Side-chain preferences of a minibinder against a Bacillus cereus group NlpC/P60 protein

A phenylalanine on a target loop is the landmark of this site, with the side chains of a binder helix gathered around it. The target is an NlpC/P60 domain-containing protein from the Bacillus cereus group, possibly a single domain of it, and the binder is a 90-residue minibinder. All structures and binding outcomes here are computed predictions, not measurements.

Target sequence: MKYYQPGSVVSGGGKNPGSGGSSGVKVVDVGRPLIGKSTYVFGGGRKQSEIDRNIFDCSSFVHWAFKQVGRELGPVTDVNTDSLKQIGQKISPNDMKAGDVIFFDTYKKDGHVGFVIDKDHFIGCQTNKGVAIEDLNNPYWKKVFTGHVRRF

Starting binder: MKKLSKKEELIELLKEFVKLVRKNNTPNNRRMMEQIIEAVKEYGIDVEVKNLELYVDGEKQEIDDDDEEEMPIQDLFDLIMYFIYYILPQ

The phenylalanine is target F42, and the binder's third helix meets it with D78, M81, Y82, Y85 and Y86. The same helix reaches target Y40, Y107, K108 and T127, all in loops, and Y140, in a helix. The binder's second helix touches target N128. Each variant is made from and ranked against the baseline, meaning the best design up to that point.

1. Q74N and D75W change two neighbours in helix 3, where Q74 rests against target T127 and D75 both touches and hydrogen bonds to target Y140. If these changes are made, binding is predicted to be far poorer. The model finds no reliable placement for the binder. Tryptophan trades a small hydrogen-bond acceptor for a bulky ring, a plausible cause, but the shortening at 74 may also contribute.

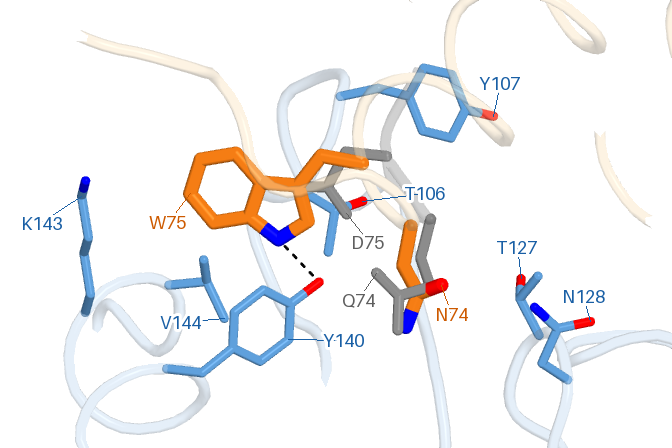
D75W and Q74N near target T106, Y107, T127, N128 and Y140, with old side chains gray, new ones orange and target residues blue. The close-ups each come from a single predicted structure, whose polar contacts are dashed; the text goes by what most predictions agree on, which may be fewer bonds.

2. N28H changes a helix 2 residue that only grazes target N128. Edited this way, the binder is expected to bind much less strongly. No dependable complex emerges, so there are no new contacts to read. Despite the light original contact, the position may have little room for an imidazole ring.

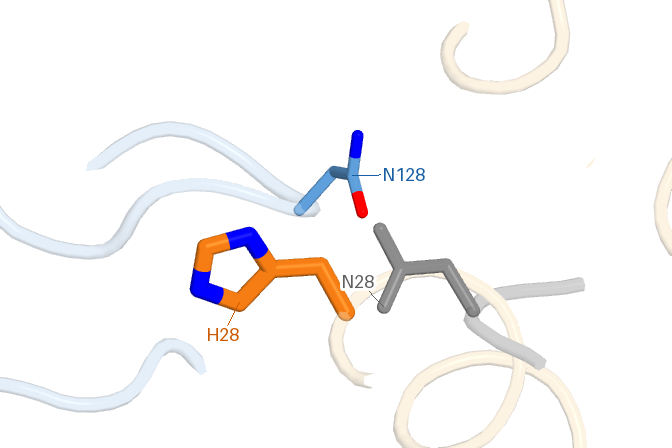
N28H beside target N128.

3. L52N puts a polar amide in place of a binder loop leucine that has no consistent contact with the target. The prediction places it above the baseline, and L52N is carried forward. N52 makes no lasting contact either, so the contacts do not explain the gain. An effect on the binder's own loop shape is one possibility.

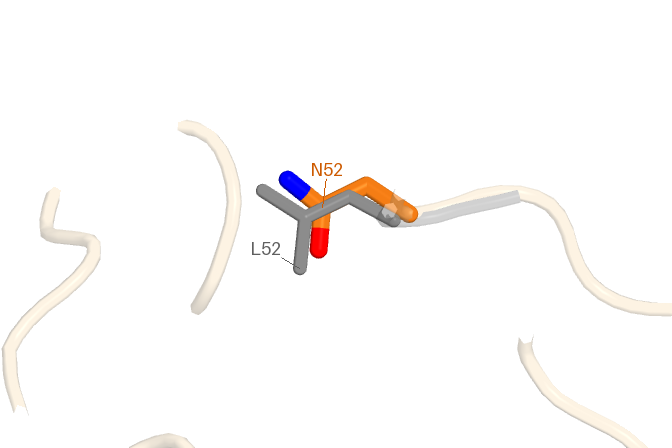
L52N, with no target residue near enough to draw.

4. Q74M and Y82D both fall in helix 3, where Q74 touches target T127 and Y82 lies against target F42, Y107 and K108. The pair is predicted to leave the binder far less able to bind. The modelled binding arrangement becomes uncertain. A short, charged aspartate probably cannot cover two aromatic rings as tyrosine does, though its effect cannot be separated from that of the methionine.

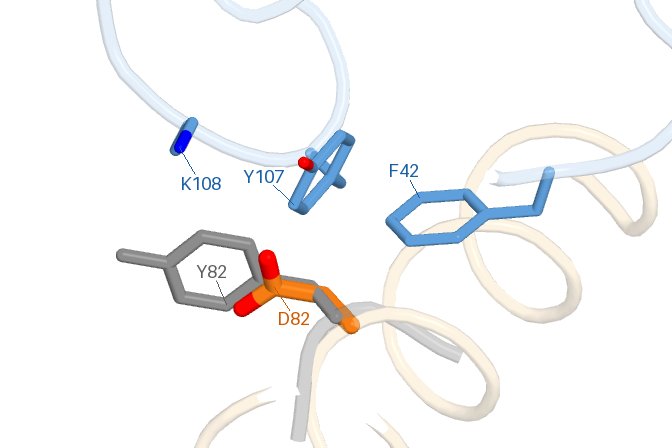
Y82D among target F42, Y107 and K108.

5. P72I replaces a loop proline that sits against target Y140, and L79S replaces a helix 3 leucine that touches target Y107. Per the model, the combination probably lowers affinity sharply. It yields no trustworthy pose. Serine offers Y107 much less nonpolar surface, and losing proline may loosen the approach to helix 3, so either change could be responsible.

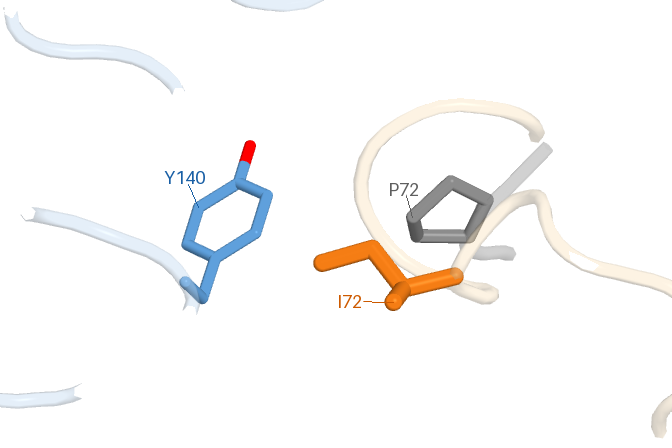
P72I next to target Y140.

6. D75A is combined with Y82D. In this baseline D75 touches target T106 and Y140 and hydrogen bonds to the latter, while Y82 meets target F42, Y107 and K108. With both changes made, predicted binding is much poorer. The binder cannot be placed with confidence. Both variants containing Y82D fare badly, which casts suspicion on it, but alanine also removes the group that bonds to Y140.

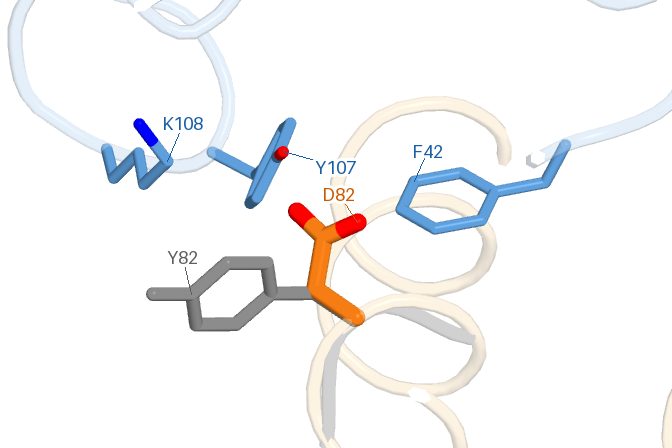
Y82D near target F42, Y107 and K108, with the variant laid onto the earlier design's pose.

7. N24E alters a binder loop residue with no regular target contact, and D75P replaces the aspartate that meets target T106 and Y140. So edited, the binder is expected to hold the target far less strongly. No convincing complex is found. Proline is the likelier culprit, since it removes the carboxylate and can distort a helix, but it is not tested alone.

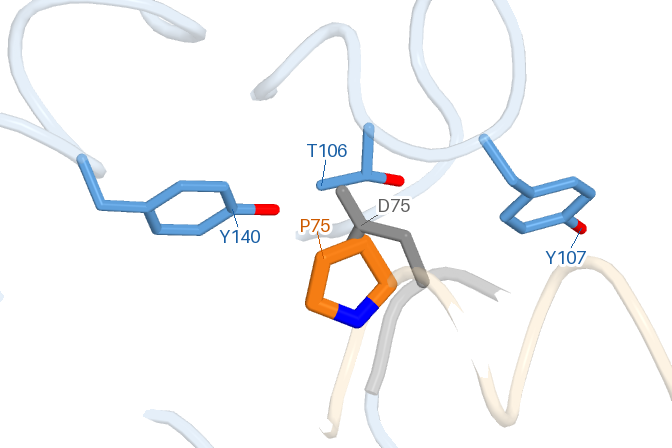
D75P facing target T106, Y107 and Y140.

8. D78E adds one methylene to a helix 3 residue that hydrogen bonds to target Y40 and T127 and nestles against target F42 and Y107. The computed ranking puts it far below the baseline. Its position on the target is unresolved. Because the charge is unchanged, reach is the likely problem: the longer side chain may fit poorly among these closely spaced partners.

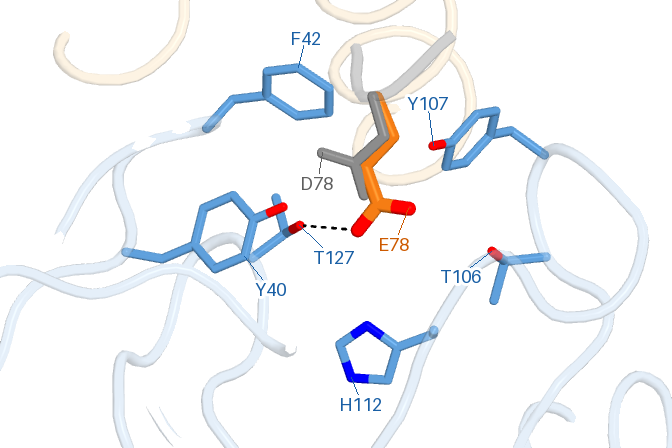
D78E surrounded by target Y40, F42, Y107, H112 and T127.

9. N28H is made on the baseline that carries L52N, where N28 still just brushes target N128. The variant is predicted to be much less able to bind. As in variant 2, the model settles on no reliable pose. Histidine therefore seems unsuited to this spot whichever of the two residues occupies position 52.

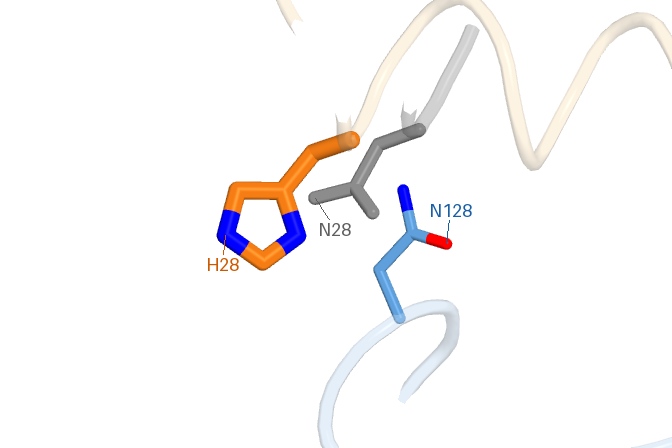
N28H and the nearby target residue N128.

10. Q74Y puts an aromatic ring where helix 3 glutamine leans on target T127. Per the model, this probably lowers affinity. Y74 keeps the T127 contact and adds both packing and a hydrogen bond with target N128, but binder M32 loses its own contact with N128. The ring may be displacing a useful helix 2 interaction, which shows why a new hydrogen bond has to be weighed against losses elsewhere.

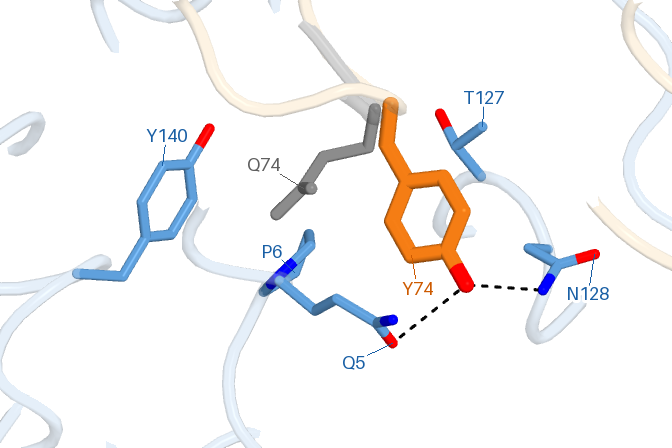
Q74Y with target Q5, P6, T127, N128 and Y140.

11. D75E lengthens the helix 3 aspartate that touches target T106 and hydrogen bonds to target Y140. If this change is made, binding is expected to be far poorer. There is no dependable pose to inspect. This variant isolates position 75 and suggests that negative charge is not enough: the carboxylate probably has to sit close to the backbone. That also fits the results with tryptophan, alanine and proline.

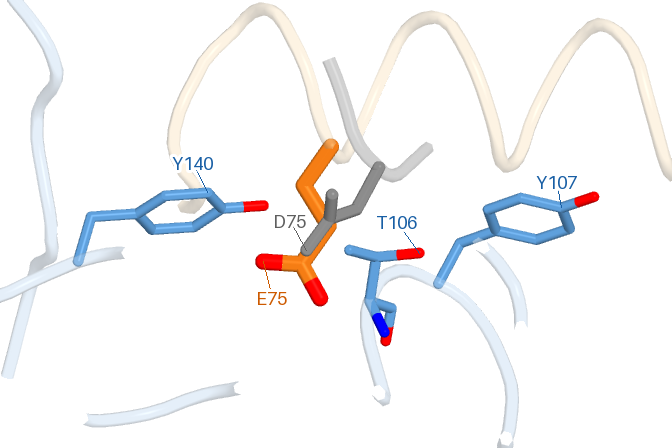
D75E alongside target T106, Y107 and Y140.

12. N24E is paired with D78N. Loop residue N24 has no stable target partner, while D78 hydrogen bonds to target Y40 and T127 and touches F42 and Y107. With these changes the binder is predicted to bind more strongly, and both are carried forward. N78 keeps both hydrogen bonds and the Y107 contact, though not the one with F42, and binder F77 now reaches target Y40. E24 gains no steady partner. A neutral amide of aspartate's length may be easier to bury among aromatic rings, but neither change is tested alone, so the credit belongs to the pair.

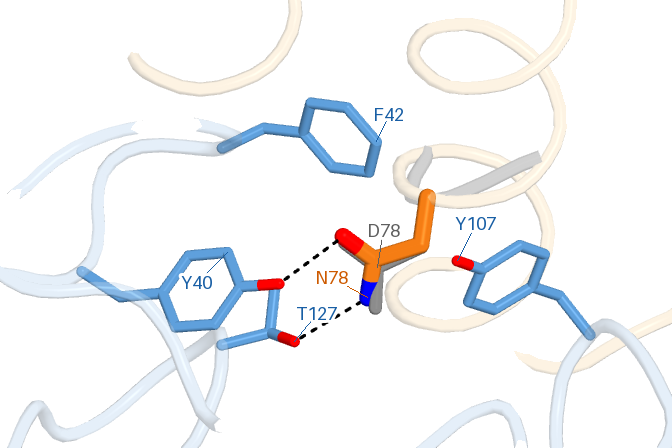
D78N amid target Y40, F42, Y107 and T127.

13. E70L swaps an acid for a hydrophobic residue in the loop before helix 3, at a position with no persistent target contact. The prediction ranks it about level with the baseline, which keeps E70. L70 also finds no steady partner, so the extra nonpolar surface presumably has nothing on the target to cover.

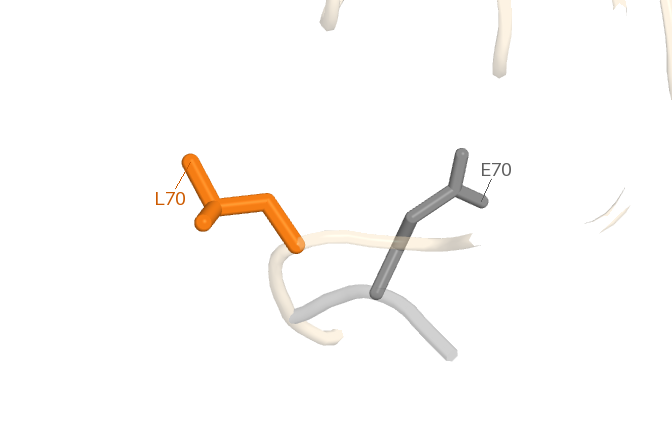
E70L, with no target residue within drawing distance.

14. Y85K replaces a tyrosine late in helix 3 that lies against target F42. The variant is predicted to be about as able to bind as the baseline, and Y85 stays. K85 still touches F42, while binder F77 loses its contact with target Y40. Lysine's methylene chain may supply enough nonpolar surface to stand in for the ring here.

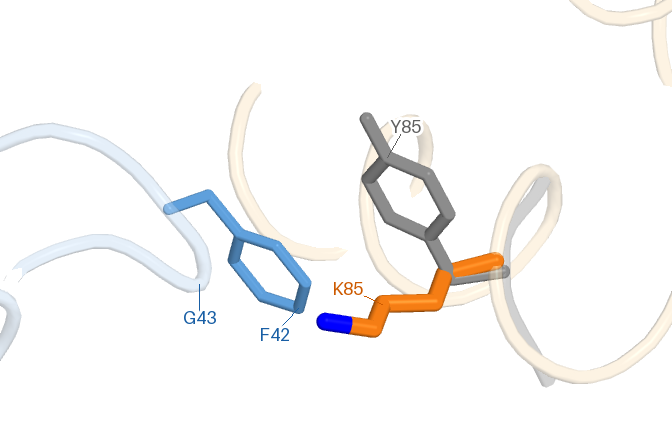
Y85K beside target F42 and G43.

15. L79I and M81I change two helix 3 residues that contact target Y107 and F42, respectively. Per the model, affinity probably drops a great deal. The complex is no longer predicted with confidence. Both positions stay hydrophobic, so shape is the likely issue: isoleucine branches next to the backbone, which can disturb packing and suits a helix less well. Which change matters more is unresolved.

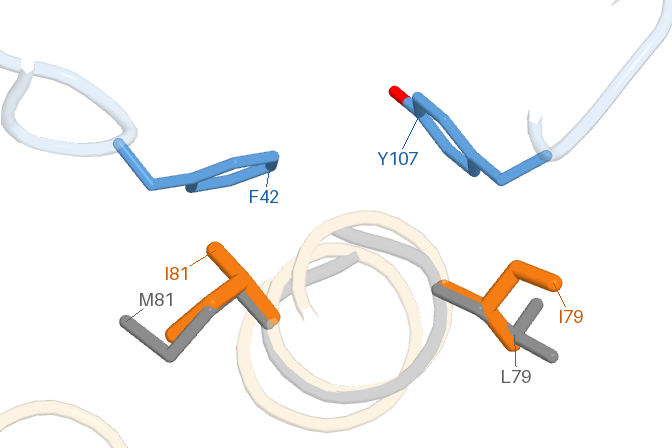
L79I and M81I near target F42 and Y107, with the variant laid onto the earlier design's pose.

16. M32L changes a helix 2 residue that, in this baseline, only skims target T127 and N128. It comes with N78E, at the residue that hydrogen bonds to target Y40 and T127 and touches Y107. If both are made, binding is expected to be much poorer. L32 keeps the same faint contacts. E78 still bonds to Y40 and touches Y107 and T127, but the T127 hydrogen bond is gone. Together with variant 8, this suggests glutamate is too long here, although M32L may share the blame.

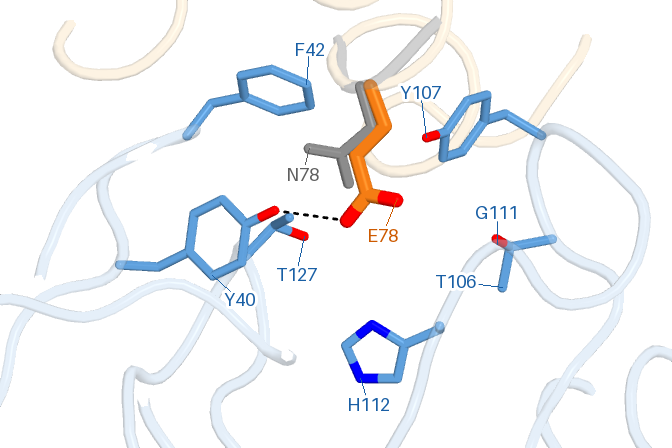
N78E with target Y40, F42, Y107, H112 and T127 around it.

17. N28D turns the helix 2 amide that grazes target N128 into an acid of nearly the same shape. Edited this way, the binder is predicted to bind more strongly, and N28D is carried forward. D28 now sits firmly against N128, while binder F77 loses its contact with target Y40. A compact carboxylate may suit the target's amide without the bulk of histidine, though D28 shows no hydrogen bond to it.

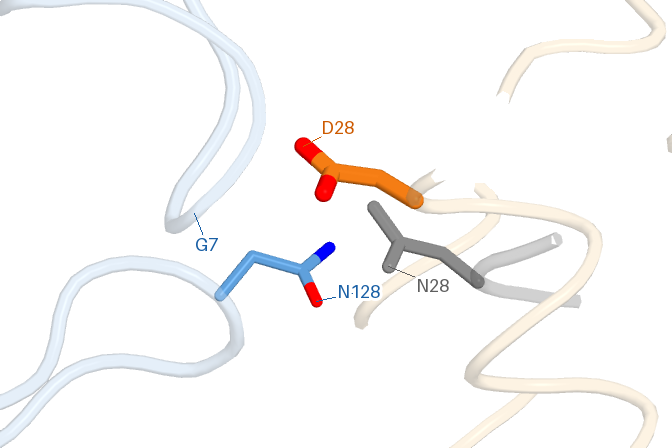
N28D near target G7 and N128.

The best design overall is variant 17, which carries N24E, N28D, L52N and D78N. Its predicted binding ranks far above that of the starting binder, and its interface is modelled with confidence.

Final binder: MKKLSKKEELIELLKEFVKLVRKENTPDNRRMMEQIIEAVKEYGIDVEVKNNELYVDGEKQEIDDDDEEEMPIQDLFNLIMYFIYYILPQ

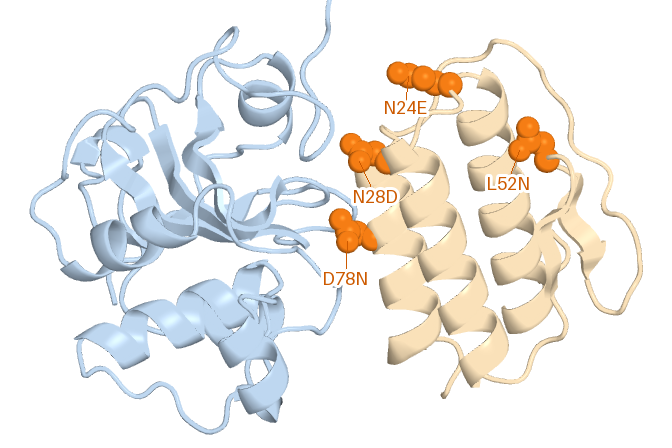
The whole final complex, with the target pale blue, the binder pale orange and the side chains that differ from the start as orange spheres.

For this target, the predictions favor a helix that sets short polar side chains within a broad aromatic and hydrophobic face. Binder position 78 hydrogen bonds to target Y40 and T127, and does best as asparagine, seen only alongside N24E. Position 75 favors aspartate, which bonds to target Y140. Around them, binder M81, Y82, Y85 and Y86 cover target F42, L79 and Y82 meet target Y107, Q74 and F77 rest on target T127, and P72 touches target Y140. From helix 2, D28 and M32 lie against target N128 while R31 hydrogen bonds to it, and a small acid is the preferred choice at 28. Position 85 tolerates lysine, position 70 tolerates leucine, and asparagine is favored at 52 for reasons the contacts do not reveal.

The clearest things to avoid, on these predictions, are glutamate at 75 or 78, histidine at 28 and, less severely, tyrosine at 74. Paired changes also argue for keeping the proline at 72, the ring at 82, and leucine and methionine at 79 and 81, where even isoleucines are predicted to weaken binding greatly.